# A nanobody interface on the Rhs protein of Sorangium cellulosum

The target was the type IV secretion protein Rhs from Sorangium cellulosum, possibly a single domain of it, and the binder was a 126-residue nanobody.

Target sequence: MCRTRPSIDIHGVYRYDVELALDDPASLRGREIWKSRATLVFVVNGEETAVHGMVAELSQAQQLGRSGVSLHFALVPRVWDMTRAPARGTFLNRTVPDIIAQKLQAAGFVEGDDFVLHLSREHQPRERLVQHDRSDFDFIQELCRSAGLSLSFAHGDGRDVLVISDISDTERAQGSRGP

Starting nanobody: QVQLVESGGGSVQAGGSLRLSCAASGNTSSIQAMGWFRQAPGKEREGVAALIIRFDLPYYADSVKGRFTVSLDNAKNTVYLQMNSLKPEDTALYYCAATTSKRLTKPNDPSQYNYWGQGTQVTVSA

Predicted complex (target, then binder):
């Protein structure tokens, strides 16, 4: 049995709180599910939709009145791991998109596969940008706000993909936004 | 190699609609994005609409947003440009373009596309 609850976490990324009821918790013990890649598949009227990400905030609880256990975890995008520790940096005469790409690449993300820059405007070099006492992801979000960039997620090829764009949500919604 | 063939151009009165098609053939599984560009006489080629195929991420030029829609039929390897509420200013030779690069960061930049169709004429009369 699996129950899910979608939300947006404090870092502004998608979060699916998942509860699994297990008859035998040992079936998952010894497996490294913490930070594992995972996919939730939703089936509505025979149509499948997938949300990809990684396992975070794993916990376990005994179910009341039952012999099994509940596993609780969050499914979050892989960039969530960049929220975990502060970092430092100074960036001189760099554009905001270039700094974002550098941070993502340093964290092991591959442009085109794991993140996409979707830009229609020219972005000017900034004289000085300083990261102090902020995680890499919080810094990226701050840079996005300062440069008019949106941050969103796409899902394909079994992975979550971070989309950084200066093309407005209204423009993206024109083609096929659903309810 | 990728080959692109446009169709669906023609003449229409202002306020009318046309649907352009661009059929891709050859190594189509390598295509990462497809776009539509246009060039009026005496003007530079400009980006109209584009689609990053894998993630269904569209782009529209300001002059066409709300009126034009780009879409893809994966089964036919064909991208469409639905053009509604056409204006005389939309008169141009329309080109389909494609790229196999995963690093398409500026969908309106023709230099980022490496395959091009021959063009199809769209004429909008007042």
């Amino acid at each position: 049995m699996c129950r899910t609850r979608p939300s947006i976490d404090i870092h502004g990324v998608y979060r699916y709180d998942v509860e699994l009821a297990l008859d035998d918790p040992a079936s998952l013990r010894g497996r490294e599910i913490w930070k594992s890649r995972a996919t939730l598949v939703f089936v509505v009227n025979g149509e499948e939709t997938a949300v990809h990400g990684m396992v975070a905030e794993l916990s376990q609880a005994q179910q009341l009145g039952r012999s099994g256990v509940s596993l609780h975890f969050a499914l979050v995008p892989r960039v969530w791991d960049m929220t975990r520790a502060p970092a430092r940096g100074t960036f001189l005469n760099r554009t905001v998109p270039d700094i974002i790409a550098q941070k993502l690449q340093a964290a092991g993300f591959v442009e085109g596969d794991d993140f996409v820059l979707h830009l229609s405007r020219e972005h000017q070099p900034r004289e000085r940008l300083v990261q102090h006492d902020r995680s890499d992801f919080d810094f990226i979000q701050e840079l996005c706000r300062s440069a008019g960039l949106s941050l969103s997620f796409a899902h394909g090829d079994g992975r979550d993909v971070l989309v950084i764009s200066d093309i407005s949500d209204t423009e993206r919604a024109q083609g096929s936004r659903g309810p | 190699q990728v080959q692109l063939v446009e169709s669906g151009g023609g003449s229409v009165q202002a306020g009318g609609s046309l649907r352009l098609s661009c059929a891709a053939s050859g190594n189509t599984s390598s295509i990462q994005a497809m776009g539509w560009f246009r060039q009026a006489p005496g003007k530079e080629r400009e980006g109209v609409a584009a689609l990053i195929i894998r993630f269904d991420l569209p782009y529209y030029a300001d002059s066409v947003k709300g009126r034009f829609t780009v879409s893809l039929d994966n089964a036919k390897n064909t991208v469409y440009l639905q053009m509604n509420s056409l204006k005389p200013e939309d008169t141009a030779l329309y080109y389909c373009a494609a790229t196999t690069s995963k690093r398409l960061t500026k969908p309106n930049d023709p230099s980022q596309y490496n395959y091009w169709g021959q063009g199809t004429q769209v004429t909008v009369s007042a």

Residues are numbered sequentially along each chain, without an antibody numbering scheme. All structures and binding outcomes here were computed, and none was measured.

The starting design sat on the target through CDR2 and CDR3. In CDR2, Arg54 formed salt bridges with the target's Asp113 and Asp157 and a hydrogen bond to its Gly112 backbone. Binder residues Phe55, Leu57, Pro58 and Tyr59 rested against target residues including Val161, Val163, Arg172 and Ile167, respectively.

In CDR3, Lys102, Arg103 and Lys106 paired with the target's Asp113, Glu111 and Glu122. The binder's Thr105 lay against target Leu117 and made a backbone hydrogen bond with Leu119, while its Pro107 touched target His118.

Each mutant was built on, and compared with, the best design so far, called the current lead. Mutations always refer to the binder.

## The CDR2 anchor and the target's strand edge

Changing phenylalanine 55 to glutamine in CDR2 and threonine 105 to histidine in CDR3 was strongly disfavored by the calculation. Phe55 had covered the target's Ala154, His155, Gly156 and Val161, and Thr105 had lined its strand edge. The mutant had no reliable pose. A polar amide may suit that largely nonpolar patch poorly, but either mutation could have been responsible.

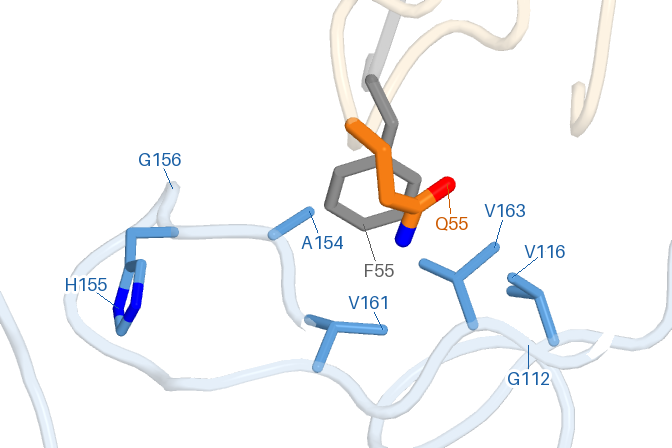
Phenylalanine 55 to glutamine near target Ala154, His155, Gly156 and Val161, with the old side chain gray, the new one orange and target residues blue. The close-ups each come from a single predicted structure, whose polar contacts are dashed; a bond that most other predictions lack is treated as absent in the text.

With arginine 54 to lysine, the nanobody was expected to be a weaker binder. Arginine had linked the target's Gly112, Asp113 and Asp157, whereas the lysine mutant could not be placed with confidence. Keeping the positive charge was evidently not enough.

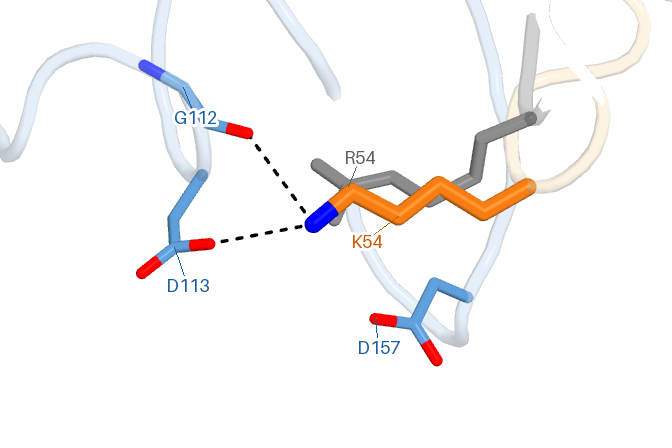
Arginine 54 to lysine beside target Gly112, Asp113 and Asp157.

Leucine 104 to histidine, in CDR3, was favored by the calculation. Leucine had only grazed target Leu117; histidine packed against Val116, and the binder's Lys106 gained a backbone hydrogen bond with target Leu119. The flat ring may have seated the loop better along the strand. This mutant became the current lead.

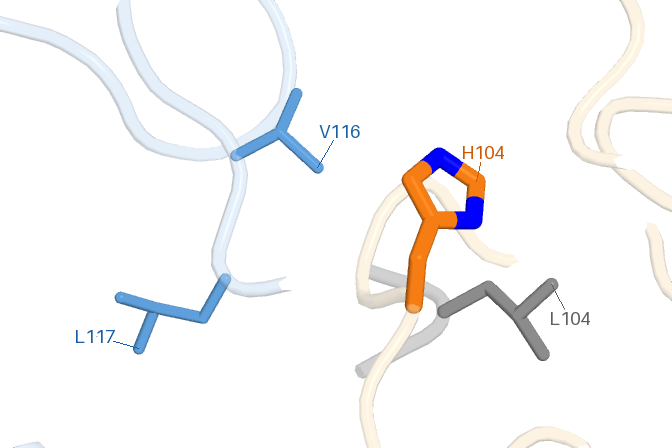
Leucine 104 to histidine with target Val116 and Leu117.

## CDR1 and CDR2 around Gly112 and the valine patch

Three mutations together, glutamine 32 to tyrosine, proline 58 to threonine and aspartate 109 to leucine, gave a design expected to bind more strongly. In CDR1, Tyr32 reached target Gly112, where glutamine had made no steady contact. Thr58 traded proline's packing on target Arg172 for a hydrogen bond to Thr170. Position 109 lacked a lasting contact both before and after.

The pose shifted, the binder's Thr105 took over from Lys106 in bonding to the target's Leu119 backbone, and binder Arg103 lost its salt bridge. No single mutation could be credited, and all three entered the current lead.

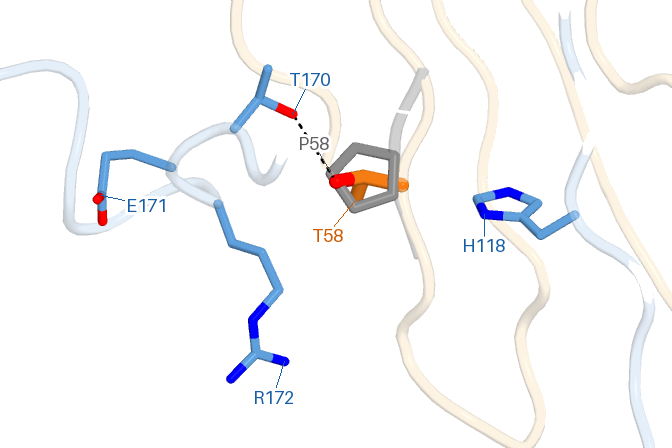
Proline 58 to threonine among target His118, Thr170, Glu171 and Arg172.

A much weaker binder was predicted for tyrosine 32 to alanine, arginine 54 to proline and aspartate 56 to serine. No dependable pose emerged. Asp56 had held no steady contact, but the other mutations removed side chains that met target Gly112, and proline may also have distorted CDR2.

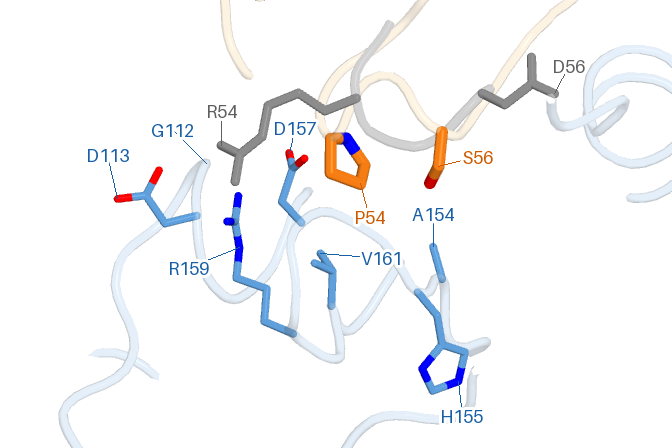
Arginine 54 to proline and aspartate 56 to serine near target Gly112, Asp113, Asp157 and Arg159.

Leucine 57 to isoleucine with tyrosine 59 to phenylalanine left predicted binding essentially unchanged. Ile57 kept target Val163 and added Ala154, while Phe59 kept Ile167 but lost Ser120. Gains and losses nearby appeared to balance, suggesting that this surface accepted similar hydrophobic shapes. The current lead was retained.

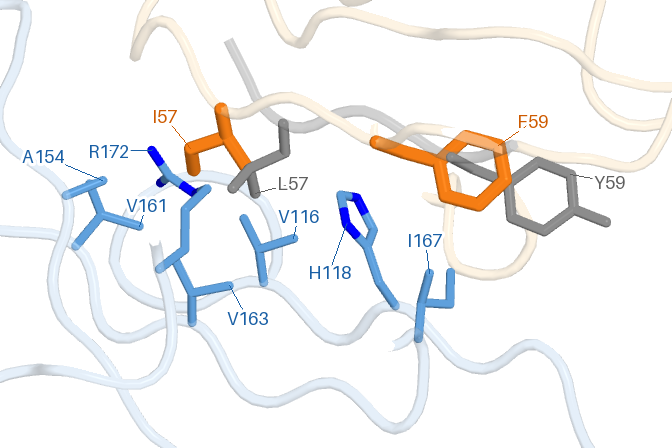
Leucine 57 to isoleucine and tyrosine 59 to phenylalanine with target Ala154, Val163 and Ile167.

The calculation was indifferent to arginine 54 to leucine. Leucine gave up the salt bridges and the hydrogen bond to target Gly112, merely brushing Asp157. It also removed a positive charge from beside target Arg159, which might have offset the loss, although the contacts did not explain why leucine was tolerated when lysine had not been. Arg54 stayed.

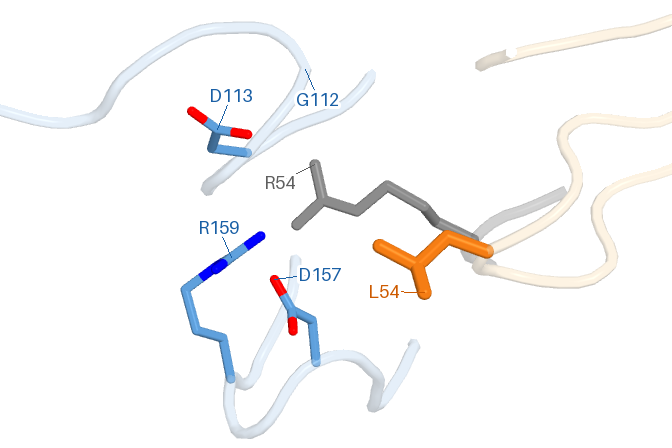
Arginine 54 to leucine with target Gly112, Asp113, Asp157 and Arg159.

Tyrosine 32 to serine was disfavored by the calculation. Serine did not maintain the contact with target Gly112, the pose moved, and the binder's Lys102 also left that glycine. Binder Arg103 regained its salt bridge, but without rescuing the design. Glycine leaves backbone exposed, and a broad ring probably covered it better than a short side chain could.

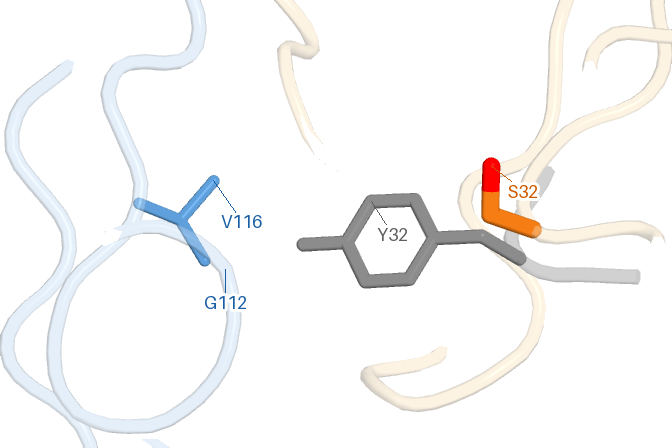
Tyrosine 32 to serine near target Gly112 and Val116.

Pairing arginine 54 to tyrosine with asparagine 108 to aspartate was expected to weaken binding greatly. Tyr54 only skimmed target Asp157, and Asp108 in CDR3 loosened asparagine's packing on target Ser120. Since leucine had shed the same salt bridges harmlessly, the ring's bulk or the new negative charge was a likelier cause.

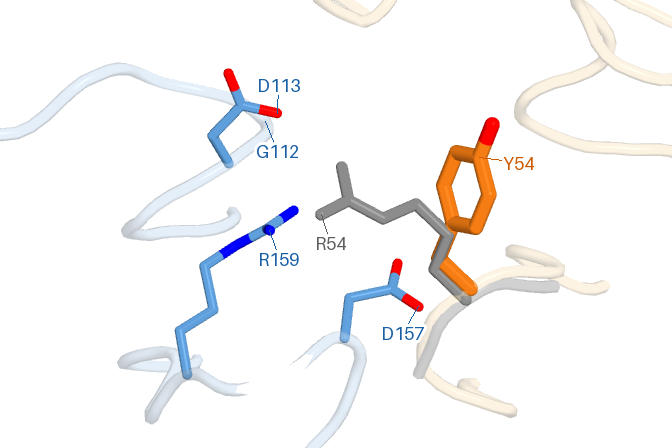
Arginine 54 to tyrosine beside target Gly112, Asp113, Asp157 and Arg159.

The mutant combining tyrosine 32 to leucine, aspartate 56 to asparagine and arginine 103 to threonine was expected to be a weaker binder. Leu32 lost target Gly112, Asn56 scarcely reached Gly175, and Thr103 packed on Glu111, which arginine had only grazed. The loss at position 32 echoed the serine mutant, though it was not isolated here.

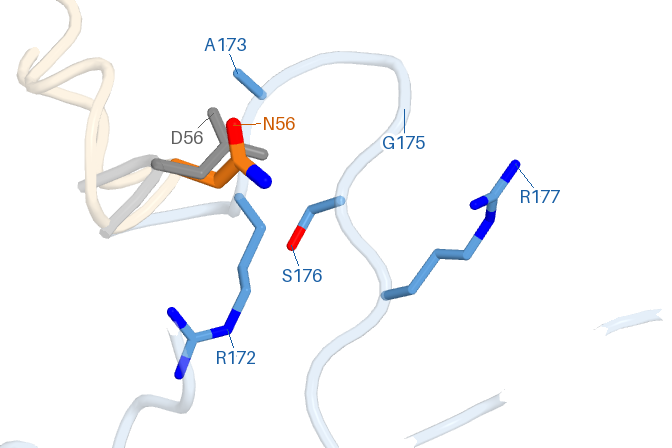
Aspartate 56 to asparagine near target Arg172, Gly175 and Arg177.

## CDR3 along the Leu119 to Glu122 loop

Lysine 106 to isoleucine with proline 107 to glycine was neither favored nor disfavored by the calculation. In a shifted pose, Ile106 exchanged the salt bridge to target Glu122 for packing from Leu119 through Glu122. Gly107 gained a backbone hydrogen bond with target Leu119 but gave up proline's packing on His118 and Ile167. These trades may have cancelled, and neither mutation was kept.

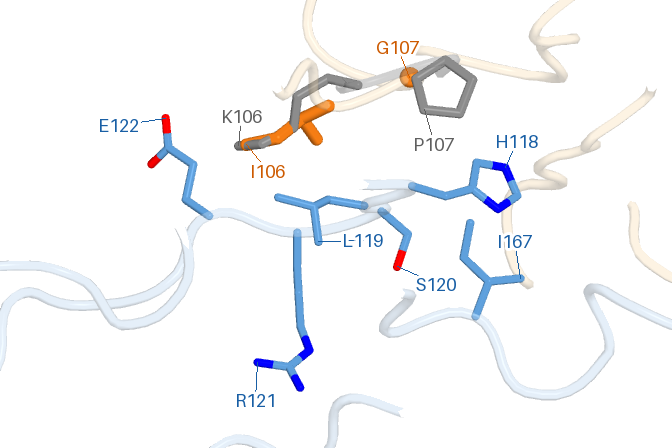
Lysine 106 to isoleucine and proline 107 to glycine along target His118 to Glu122.

On its own, lysine 106 to proline lowered the predicted affinity. The salt bridge with target Glu122 gave way to packing on Ser120 alone, and the binder's Thr105 lost its hold on target Leu117 and Leu119. Consecutive prolines may have left the loop too stiff to make compensating contacts.

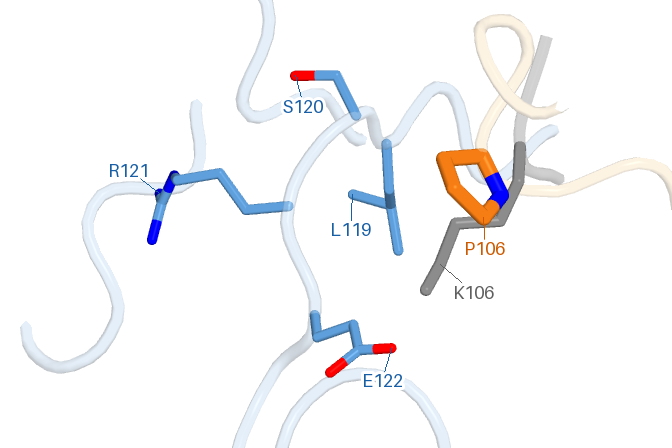
Lysine 106 to proline with target Leu119, Ser120, Arg121 and Glu122.

Lysine 106 to isoleucine with proline 107 to leucine produced what was expected to be a stronger binder. Ile106 again replaced the salt bridge with packing across target Leu119 to Glu122. Leu107, which has the backbone NH that proline lacks, bonded to the Leu119 backbone as binder Thr105 let go. The binder's Thr58 and His104 gained backbone hydrogen bonds to target His118 and Glu111, respectively.

Only position 107 distinguished this mutant from the glycine version, so leucine made the difference, perhaps by keeping the loop more ordered. Both mutations joined the current lead.

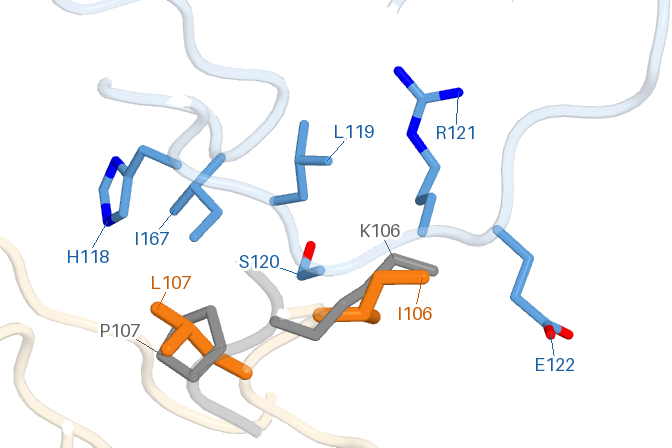
Lysine 106 to isoleucine and proline 107 to leucine along target His118 to Glu122.

## The hydrophobic center and its rim

The calculation heavily disfavored leucine 57 to tryptophan with threonine 105 to valine. Trp57 kept leucine's contacts with target Val116, His118 and Val163 and added Ala154, while Val105 was as marginal as threonine had been. Binder Tyr32 came off target Gly112. The large indole may have displaced the nanobody, but the contacts did not account for so large a drop.

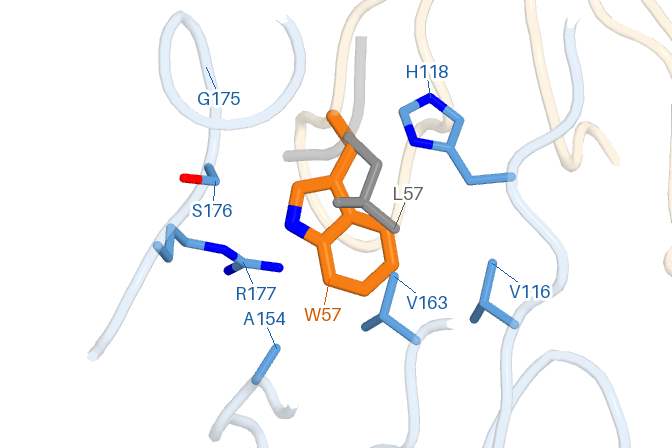
Leucine 57 to tryptophan against target Val116, His118, Ala154 and Val163.

Arginine 54 to glycine, phenylalanine 55 to tyrosine and leucine 109 to tryptophan together were expected to make a far weaker binder. The original residues had engaged the target's Asp113 and Asp157, its Val116 and Val161, and its Glu122, respectively. The mutant found no trustworthy pose. A looser CDR2 or a hydroxyl pressed against the valines could have contributed.

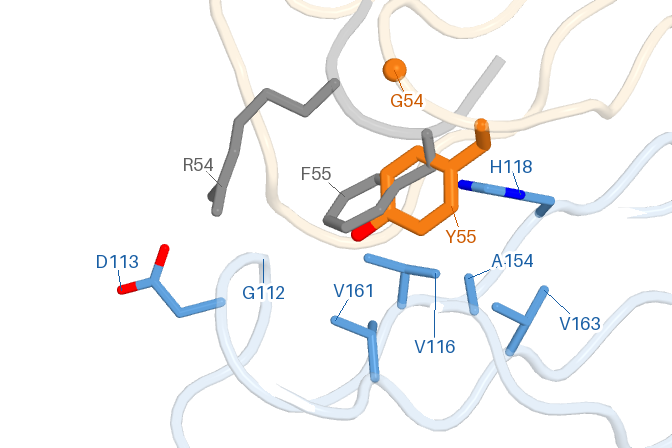
Phenylalanine 55 to tyrosine and arginine 54 to glycine near target Asp113, Val116 and Val161.

Predicted binding fell sharply with phenylalanine 55 to aspartate, arginine 103 to tyrosine and threonine 105 to phenylalanine. The model could not settle on a pose. Arg103 and Thr105 had touched the target only lightly, whereas Phe55 had covered its Gly112, Val116 and Val161. Burying a carboxylate there, near target Asp113, was a plausible but unisolated cause.

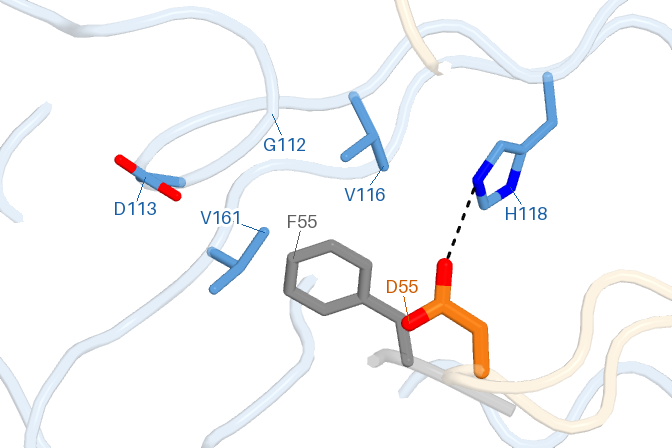
Phenylalanine 55 to aspartate near target Gly112, Asp113, Val116 and Val161.

Tyrosine 59 to tryptophan with asparagine 108 to tyrosine was disfavored by the calculation. Trp59 touched the same target residues as before, Ser120 and Ile167. Tyr108 reached target Arg121 but lost asparagine's hydrogen bond to the Ser120 backbone. Binder residues Leu57, Ile106 and Leu109 all lost packing, suggesting crowding by the larger rings.

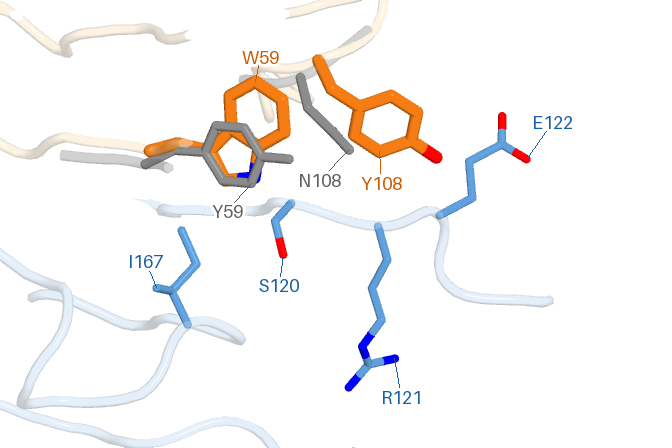
Tyrosine 59 to tryptophan and asparagine 108 to tyrosine with target Ser120, Arg121, Glu122 and Ile167.

Arginine 103 to tyrosine alone was expected to bind about as well as the current lead. The ring packed on target Glu111, which arginine had hardly met, and binder His104 gained packing on target Asp98, but binder Tyr32 slipped off Gly112. The mutation was not kept, and its neutrality made it an unlikely cause of the earlier triple mutant's decline.

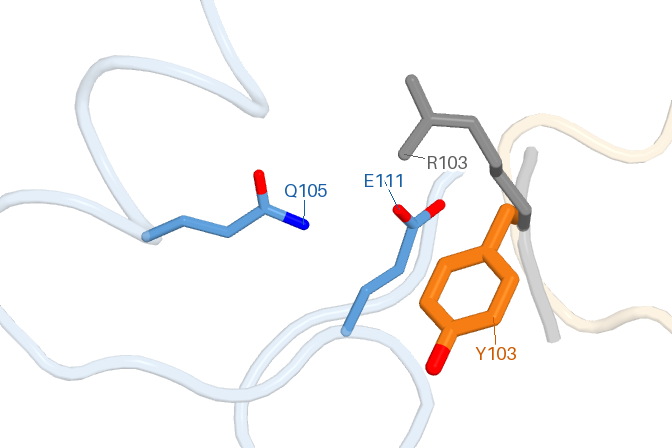
Arginine 103 to tyrosine beside target Gln105 and Glu111.

## The resulting complex

The best design overall carried Tyr32, Thr58, His104, Ile106, Leu107 and Leu109. It was expected to be a much stronger binder than the starting nanobody, although its modeled interface was only moderately confident.

Final nanobody: QVQLVESGGGSVQAGGSLRLSCAASGNTSSIYAMGWFRQAPGKEREGVAALIIRFDLTYYADSVKGRFTVSLDNAKNTVYLQMNSLKPEDTALYYCAATTSKRHTILNLPSQYNYWGQGTQVTVSA

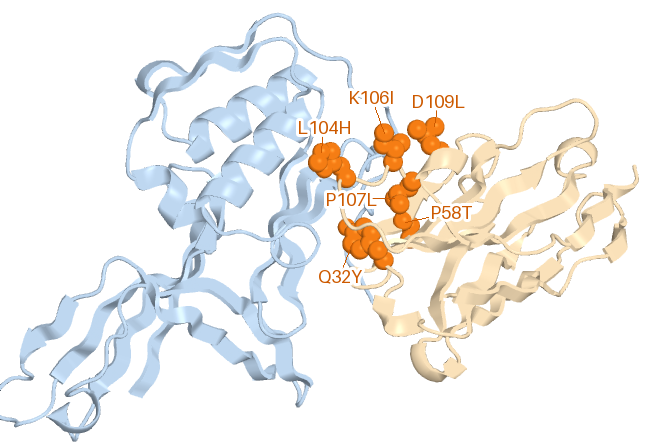
The whole final complex, with the target pale blue, the binder pale orange and side chains that differ from the start as orange spheres.

## What the target asks of a binder

The predictions favored hydrophobic cover over the target's Val116, Val161 and Val163, supplied by phenylalanine at binder position 55 and a medium aliphatic residue at 57. They also favored tyrosine at 32, over target Gly112, and accepted tyrosine or phenylalanine at 59, against target Ile167.

In CDR3, they favored histidine at 104, which ultimately hydrogen-bonded to target Asp98 and Glu111, and isoleucine at 106 paired with leucine at 107. That pair combined packing along the target's loop with backbone bonding to its Leu119. Binder Asn108 added a hydrogen bond to the target's Ser120 backbone, and binder Thr58 a backbone bond to its His118.

Salt bridges appeared less decisive. Binder Lys102 kept its link to target Asp113 but was never varied, position 54 accepted arginine or leucine, and position 103 accepted arginine or tyrosine.

The predictions argued against serine at 32, lysine at 54 and proline at 106. With less certainty, because these came only in combinations, they also argued against polar replacements for Phe55, glycine, proline or tyrosine at 54, tryptophan at 57 or 59, and replacing Thr105 or Asn108.